The binder covers a patch of helices and loops, where hydrophobic side chains lie beside charged groups and exposed backbone, on a bacterial SCP orthologue domain-containing protein from Aeriscardovia sp. Every structure and outcome here comes from computation, not from an assay.

Target sequence: MKRKKKTDPKRAPTRPEFHGASLSPSELRACIKGLEEGGLEACPRELVAKAVRFCASLLEEACPGESMEVRIVPFAACKVLQGTSPDPHNLTPPDFLEISPEIFLKLSFGLESWQDARPYLNISQLSRAKELGVLFPLLSAEK

Starting minibinder, 68 residues: PMTFEEAFEEVLREEREEGEEVEPNDPRFLERVAQRLVQRALEEGDAAALFEAFKRLAEARLEIAAQQ

Co-folded model of the target and the binder:
């Protein structure tokens, strides 16, 4: 059966499934400018949701796995990192990183360092979160 | 879209012109090459290239961390 469910026109954007999603250069610049000037409240909510889902997709593609769930409530959740668990059937709940959309986007765009953001992250397992932390920033053009 | 080989040669040339001693297998150098690919993919709006570029960037950063 061909998977056509993702193209169902009745599906509202309440489901954050952004495979192959894009974030244009102008959208990226607008999101960065808004975050620098007033934080998340300065950005249109639709732009924030799009940026969060795009960045979450980058993580999911770059380090696929099921050992850690990254939660960016309310816009996205993704599972990342290969497991070293002796439970091959995923019967044990994954570790998690819960992070606000604002902090997630600041980290993704290089507007905040992982070290400075650390007190604002809700982390179930520090070493797994630290593995993920080395991947940030995701979209900074500057070295 | 820019290939890895094109980005590799471009970054290598630029850094050598700046007087840097570059080791091409150094994951820190490979990180900078991948950053160039990310930059180009963003400028062109090429999502497939961006995902592939970021996969290379993530690989380099993970290698750097493993050596720490």
């Amino acid at each position: 059966m061909k998977r056509k469910k993702k193209t169902d026109p009745k599906r509202a954007p309440t489901r954050p499934e952004f495979h192959g999603a894009s974030l244009s250069p102008s959208e990226l610049r607008a999101c960065i400018k808004g975050l620098e000037e007033g934080g998340l409240e300065a950005c249109p909510r639709e732009l924030v949701a799009k940026a969060v889902r795009f960045c979450a997709s980058l993580l999911e593609e770059a380090c696929p796995g099921e050992s850690m769930e990254v939660r960016i409530v309310p816009f996205a959740a993704c599972k990342v990192l290969q497991g070293t668990s002796p439970d091959p059937h995923n019967l044990t709940p994954p570790d998690f990183l819960e992070i606000s959309p604002e902090i997630f986007l600041k980290l993704s765009f290089g507007l905040e360092s992982w070290q400075d953001a650390r007190p604002y992250l809700n982390i179930s397992q520090l070493s797994r979160a630290k593995e993920l932390g080395v991947l940030f920033p995701l979209l900074s053009a500057e070295k | 879209p820019m290939t890895f080989e094109e980005a590799f040669e471009e970054v290598l040339r630029e850094e050598r012109e700046e007087g840097e001693e570059v080791e091409p297998n150094d994951p820190r150098f490979l990180e900078r090459v991948a950053q160039r690919l990310v930059q180009r993919a963003l400028e062109e709006g090429d999502a497939a290239a961006l995902f592939e570029a970021f996969k290379r960037l993530a690989e380099a950063r993970l290698e750097i961390a493993a050596q720490q």

The binder meets the target with its second and third helices. Each variant is made from the best design so far, called the working design, and compared with it. Residues belong to the binder unless marked as the target's.

## Design 1

Q: K55 and A58 graze target A62, R61 packs against target V134 and L135 while hydrogen-bonding to nearby backbone, and A65 meets target V134. Would K55->M + A58->I + R61->I + A65->L be predicted to bind better or worse?

A: Far worse, with no reliable placement. Lost hydrogen bonds and crowding by larger side chains are both plausible causes.

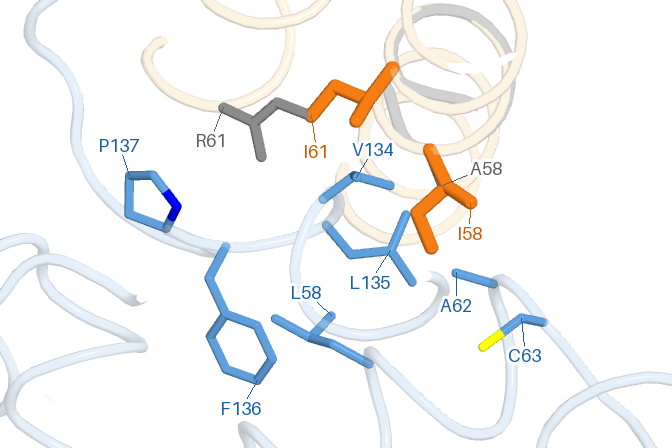
R61->I and A58->I are overlaid on the earlier pose near target A62, L135 and P137, with old side chains gray, new ones orange and target residues blue. Here and below, any dashes link polar atoms that lie close in one sampled model; the discussion ignores those that don't recur across predictions.

## Design 2

Q: V38 brushes target L138, E59 has no steady partner, and L62 rests on target L135. Does V38->L + E59->R + L62->W weaken or strengthen the predicted association?

A: It strengthens it greatly, and becomes the working design. In a shifted pose, W62 spans target A62, C63, L81, E131, V134 and L135, R59 forms a salt bridge with target E61, and L38 meets target A141. The broad indole ring and complementary charge probably help, though neither is tested alone.

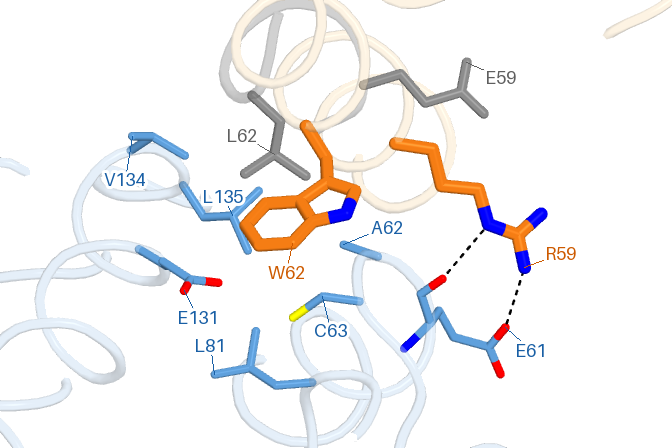
L62->W and E59->R are shown with target E61, C63, L81 and L135.

## Design 3

Q: A47 touches target S24, R61 bonds to the backbone of target S140 and A141, and A65 meets target V134. Is a colleague right to expect poorer binding from A47->T + R61->H + A65->T?

A: Yes, the prediction is far poorer, and no dependable pose emerges. Histidine may be too short to replace arginine's hydrogen bonds.

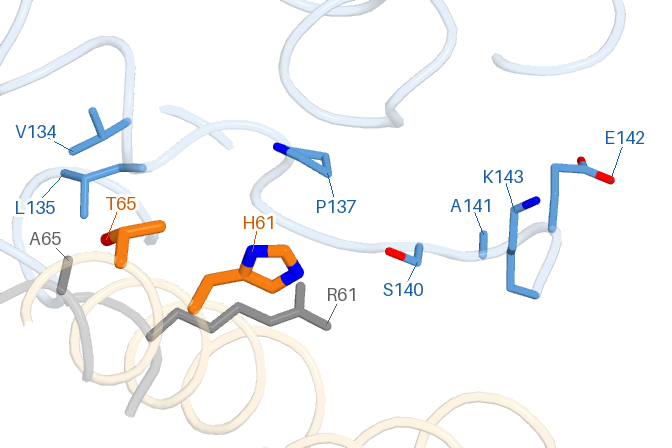
R61->H and A65->T appear beside target V134, S140 and A141.

## Design 4

Q: A41 grazes target P25, L50 packs against it, and R59 pairs with target E61. If built, would A41->E + L50->H + R59->F be expected to beat the working design?

A: Probably not; it falls far short, with its placement unresolved. Making a hydrophobic contact polar while removing a salt bridge could explain this.

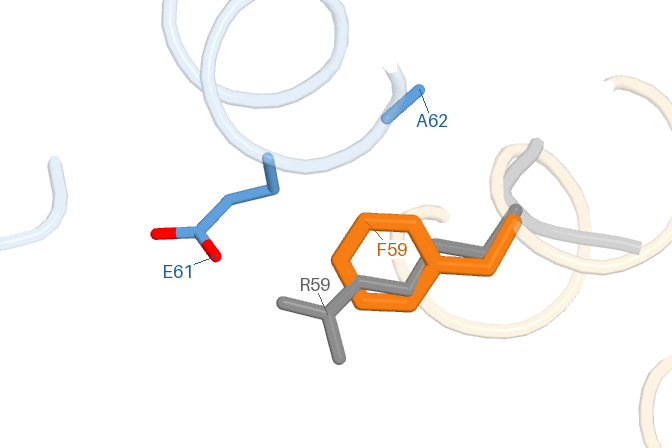
R59->F is overlaid on the earlier pose near target E61 and A62.

## Design 5

Q: L50 contacts target P25, and F51 covers target F54, S57, L58 and E61. Is it correct that L50->A + F51->L outperforms the working design in predicted binding?

A: Incorrect; it underperforms. The binder shifts, A50 only skims target F54, and L51 retains target L58 and E61. Helix 2 loses contacts with target P25 and A141, which may contribute.

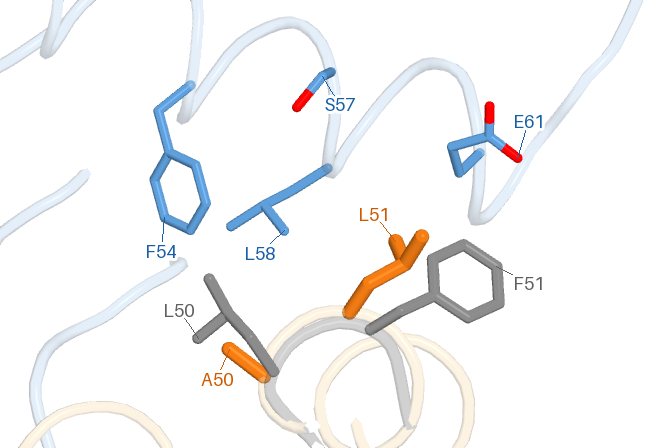
F51->L and L50->A appear near target F54 and L58, with the old binder overlaid on the new pose.

## Design 6

Q: L57 lightly touches target S140 and A141, while R59 pairs with target E61. Would L57->K + R59->H be expected to bind better or worse?

A: Far worse. K57 bonds to the backbone of target S140 and E142, but R61 loses its bond to target S140, and H59 merely brushes target A62. The salt bridge is gone, and lysine may compete with R61.

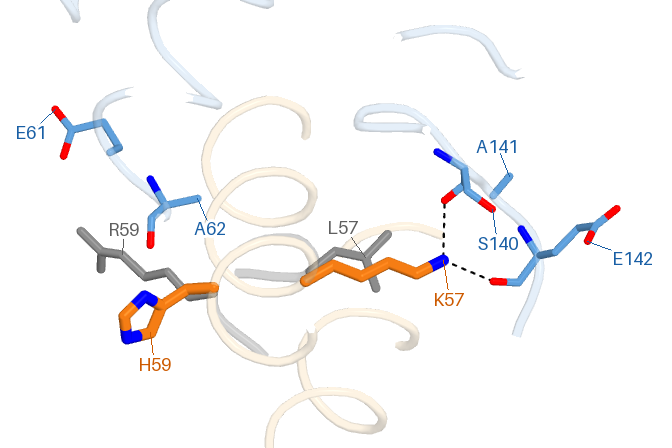
L57->K and R59->H are shown with target E61, S140 and E142.

## Design 7

Q: Q35 bonds to the backbone of target A141, A47 meets target S24, A49 has no steady partner, and F54 lies against target L28, F54, L58 and L139. Does Q35->I + A47->S + A49->G + F54->G weaken or strengthen the modelled association?

A: It strengthens it, and all four substitutions carry forward. I35 packs against target A141, S47 and G54 make only light contact, and G49 makes none steadily. L38 moves onto target L139 and S140, and L42 gains a backbone hydrogen bond to target R29. Removing the ring may let helix 2 settle more favorably.

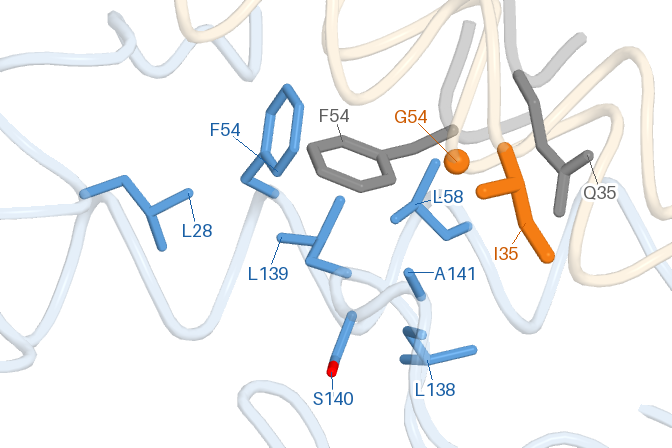
F54->G and Q35->I appear with target L28, F54, L139 and A141.

## Design 8

Q: L38 rests on target L139 and S140, and F51 on target F54, L58 and E61; S47 skims target S24, and G54 target L58. Is a colleague right to predict poorer binding for L38->V + S47->A + F51->L + G54->L?

A: Yes, by a wide margin. The pose moves, bringing A47 and L51 onto target F18 and breaking L42's bond to target R29. V38 keeps target L139, while L54 meets target L58 and L138. Apparently these new contacts cannot replace the earlier fit.

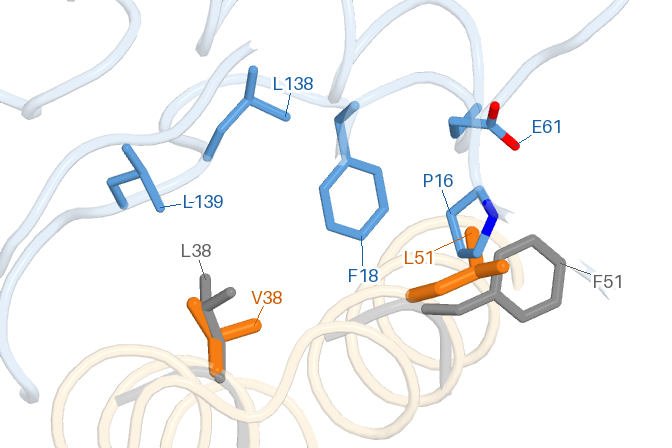
F51->L and L38->V appear near target F18, E61 and L139, with the old binder overlaid on the new pose.

## Design 9

Q: I35 meets target A141, L50 sits among target P25, L28, F54 and L139, and R61 bonds to the backbone of target P137. If made, would I35->M + L50->K + R61->N be expected to beat the working design?

A: Probably not; it trails badly and finds no convincing pose. Lysine likely suits those hydrophobic surroundings poorly, and asparagine lacks arginine's reach.

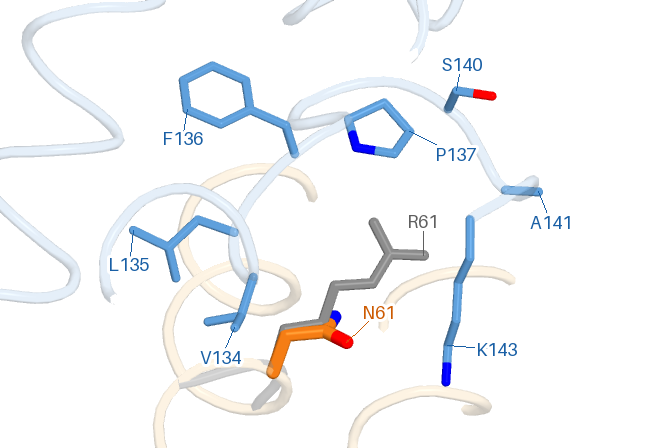
R61->N is overlaid on the earlier pose near target P137, S140 and A141.

## Design 10

Q: Neither E9 nor R28 touches the target steadily. Is it correct that E9->D + R28->Y improves predicted binding?

A: Incorrect; the two are on par, and the working design stays. D9 forms a salt bridge with target K10, while Y28 finds no partner. An exposed ion pair may add little because water competes for both charges.

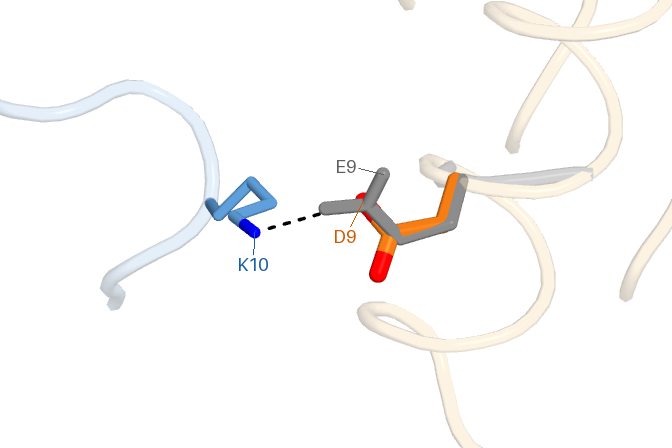
E9->D appears beside target K10, with the old binder overlaid on the new pose.

## Design 11

Q: F51 covers target F54, L58 and E61, and A65 meets target V134. Would F51->A + A65->G be predicted to bind better or worse?

A: Better, and both substitutions join the working design. A51 still touches target F54, G65 grazes target V134, and R61 gains packing against target K143. Smaller side chains may ease the fit, but the contacts do not clearly explain the gain.

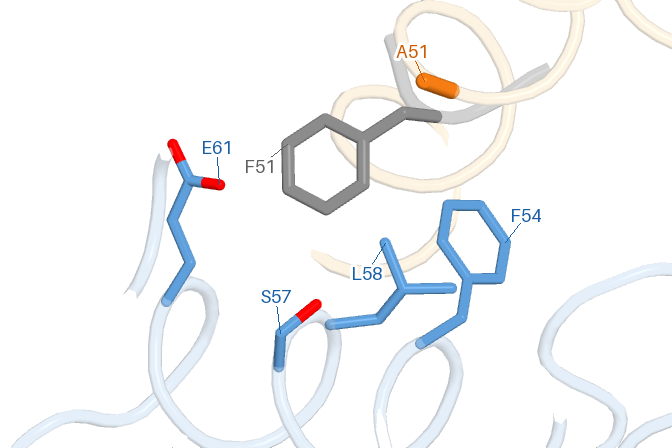
F51->A is shown with target F54, S57, L58 and E61.

## Design 12

Q: K55 rests on target E61, R61 bonds to the backbone of target P137, S140 and A141, and G65 skims target V134. Does K55->R + R61->T + G65->L weaken or strengthen the computed association?

A: It weakens it sharply. R55 gains a salt bridge with target E61, T61 bonds to target K143, and L65 meets target V134, which W62 loses. These gains probably cannot offset losing arginine's hold on the backbone.

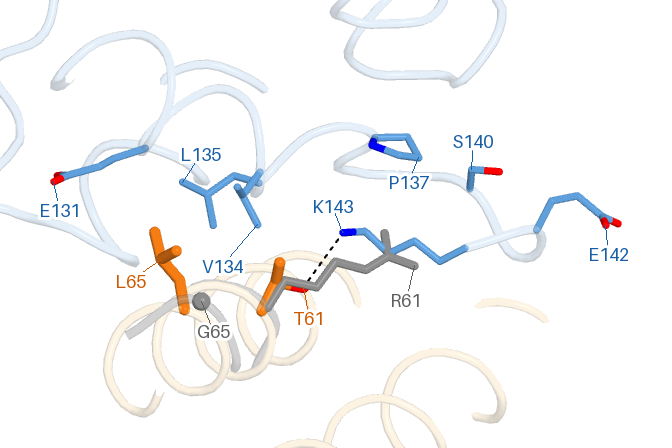
R61->T and G65->L appear with target V134, P137 and K143.

## Design 13

Q: F4 has no steady partner, I35 meets target A141, S47 meets target S24, and W62 spans the patch around target L81 and L135. Is a colleague right to expect weaker binding from F4->L + I35->E + S47->P + W62->L?

A: Yes, it is predicted to be weaker. P47 packs against target S24 and P25, but E35 hardly reaches target A141, and L62 keeps only target C63 and L135. Leucine probably underfills tryptophan's site.

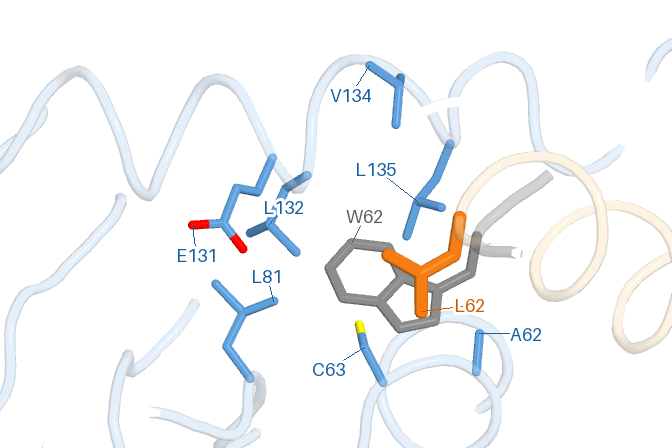
W62->L is shown with target C63, L81, V134 and L135.

## Design 14

Q: G45, in a loop, brushes target P25, and A58 lies close to target L58, A62, L135 and L138. If built, would G45->F + A58->Y be expected to beat the working design?

A: Probably not; it does far worse and cannot be placed reliably. Tyrosine may not fit that enclosed space, and the loop may need glycine's flexibility.

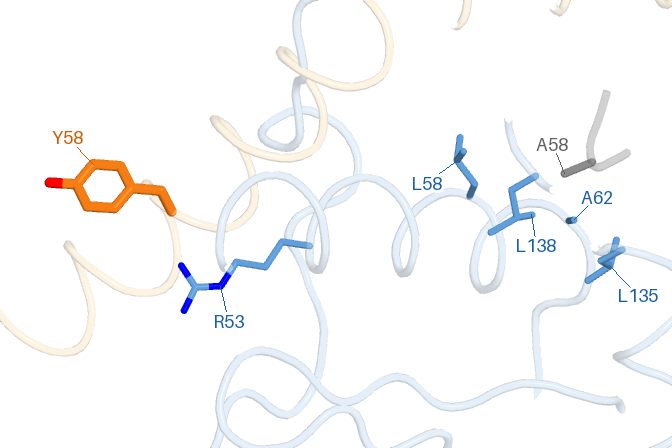
A58->Y is overlaid on the earlier pose near target L58, A62, L135 and L138.

## Design 15

Q: L38 contacts target L139 and S140, A41 grazes target P25, L50 meets target S24, P25 and L28, and W62 occupies the patch around target L81. Is it correct that L38->A + A41->P + L50->R + W62->Y improves predicted binding?

A: Incorrect; it underperforms severely, leaving the pose uncertain. Proline may disrupt helix 2, while the other substitutions reduce hydrophobic surface.

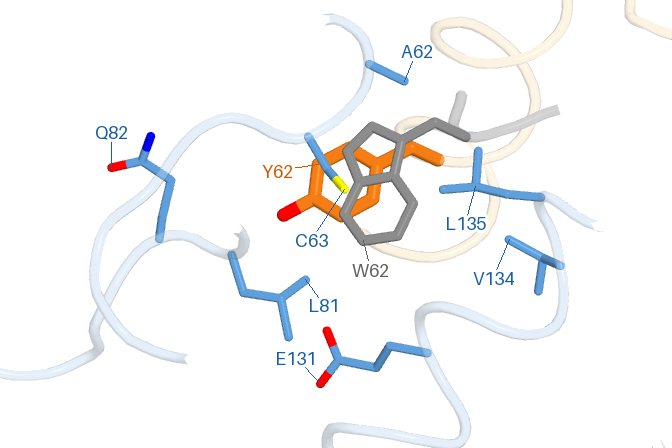
W62->Y is overlaid on the earlier pose near target C63, L81 and L135.

## Design 16

Q: L50 contacts target S24, P25 and L28, L57 skims target L138, R59 now only grazes target E61 and A62, and R61 grips the target's loop backbone. Would L50->Q + L57->A + R59->E + R61->L be predicted to bind better or worse?

A: Far worse, with no trustworthy pose. Leucine's side chain cannot donate hydrogen bonds, glutamine likely weakens hydrophobic packing, and E59 may repel target E61.

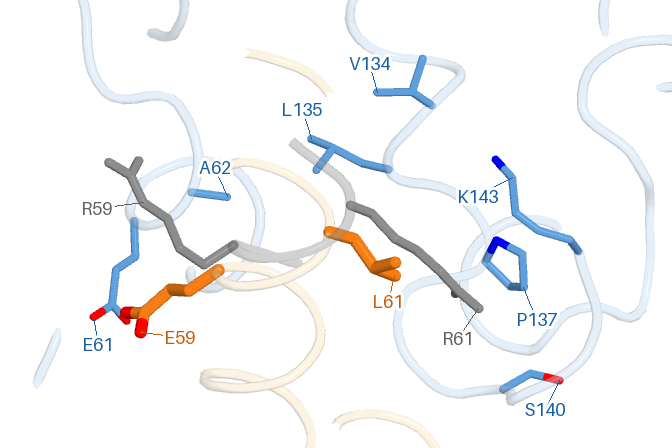
R61->L and R59->E are overlaid on the earlier pose near target E61, P137 and S140.

## Design 17

Q: S47 touches target S24, G54 and A58 skim target L58 and L138, and W62 lies against target L135 and its neighbors. Does S47->G + G54->P + A58->R + W62->Y weaken or strengthen the predicted association?

A: It weakens it greatly, and no clear placement results. Proline could distort helix 3, and arginine could force bulk and charge into a tight hydrophobic space.

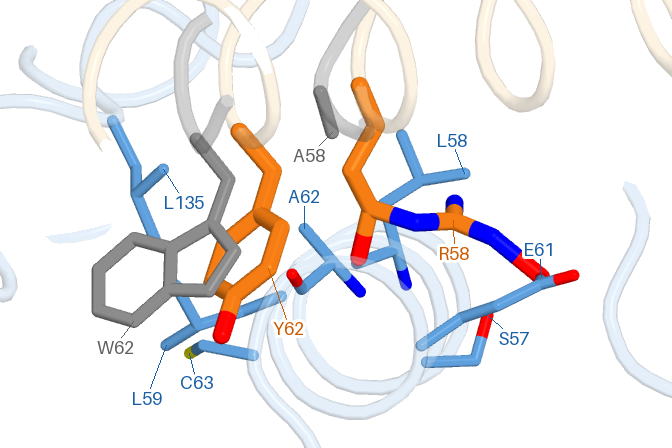
W62->Y and A58->R appear with target L58, A62, C63 and L135.

## Design 18

Q: L42 and L50 both meet target P25, R61 holds the target's loop backbone, and W62 covers the patch around target L81. Is a colleague right to expect poorer binding from L42->Y + L50->N + R61->K + W62->F?

A: Yes, far poorer, with no settled pose. Lysine keeps the charge and phenylalanine the aromatic character, but neither reproduces the original shape. The changes beside target P25 could equally be responsible.

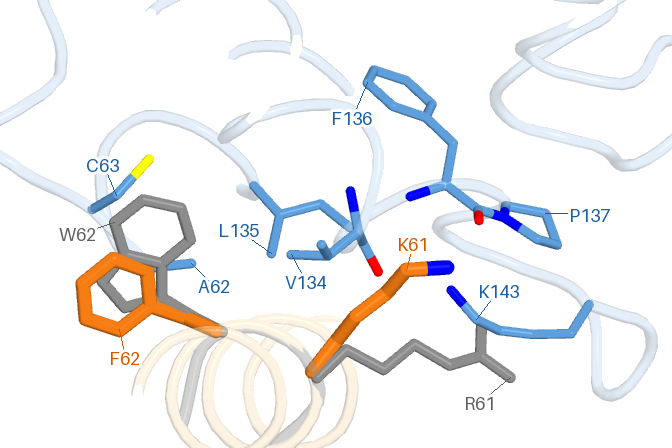
R61->K and W62->F are overlaid on the earlier pose near target C63, L135 and P137.

## What the target wants

Design 11 is the best overall, with a confidently modelled interface and far better predicted binding than the start. It carries Q35->I + V38->L + A47->S + A49->G + F51->A + F54->G + E59->R + L62->W + A65->G.

Final sequence: PMTFEEAFEEVLREEREEGEEVEPNDPRFLERVAIRLLQRALEEGDSAGLAEAGKRLARARWEIGAQQ

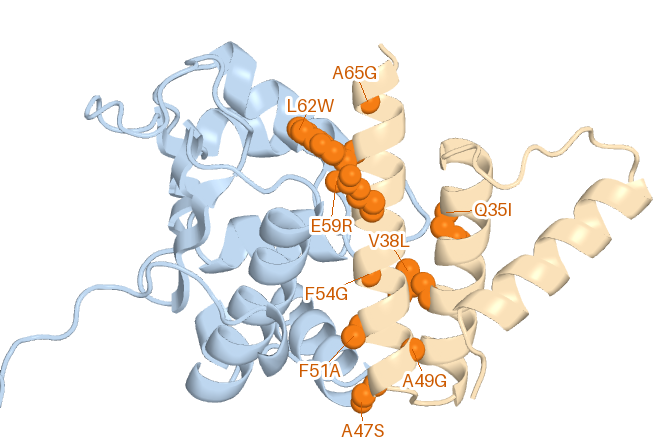
The final complex shows the target in pale blue and the binder in pale orange, with side chains that differ from the start as orange spheres.

Because substitutions always come in groups, individual roles are inferences. The predictions favor three anchors on binder helix 3: tryptophan at 62 across target C63, L81, V134 and L135; arginine at 61 for the backbone of target P137, S140 and A141; and leucine at 50 against target P25 and L28. On helix 2, they favor hydrophobic I35 and L38 along target L139 to A141, with L42 beside target P25. Small residues suit binder positions 51, 54, 58 and 65. Arginine is favored at 59, although its salt bridge does not persist.

The predictions disfavor polar or charged residues at binder position 50, bulk at 58, replacements for R61 or W62, and proline within the body of either contacting helix.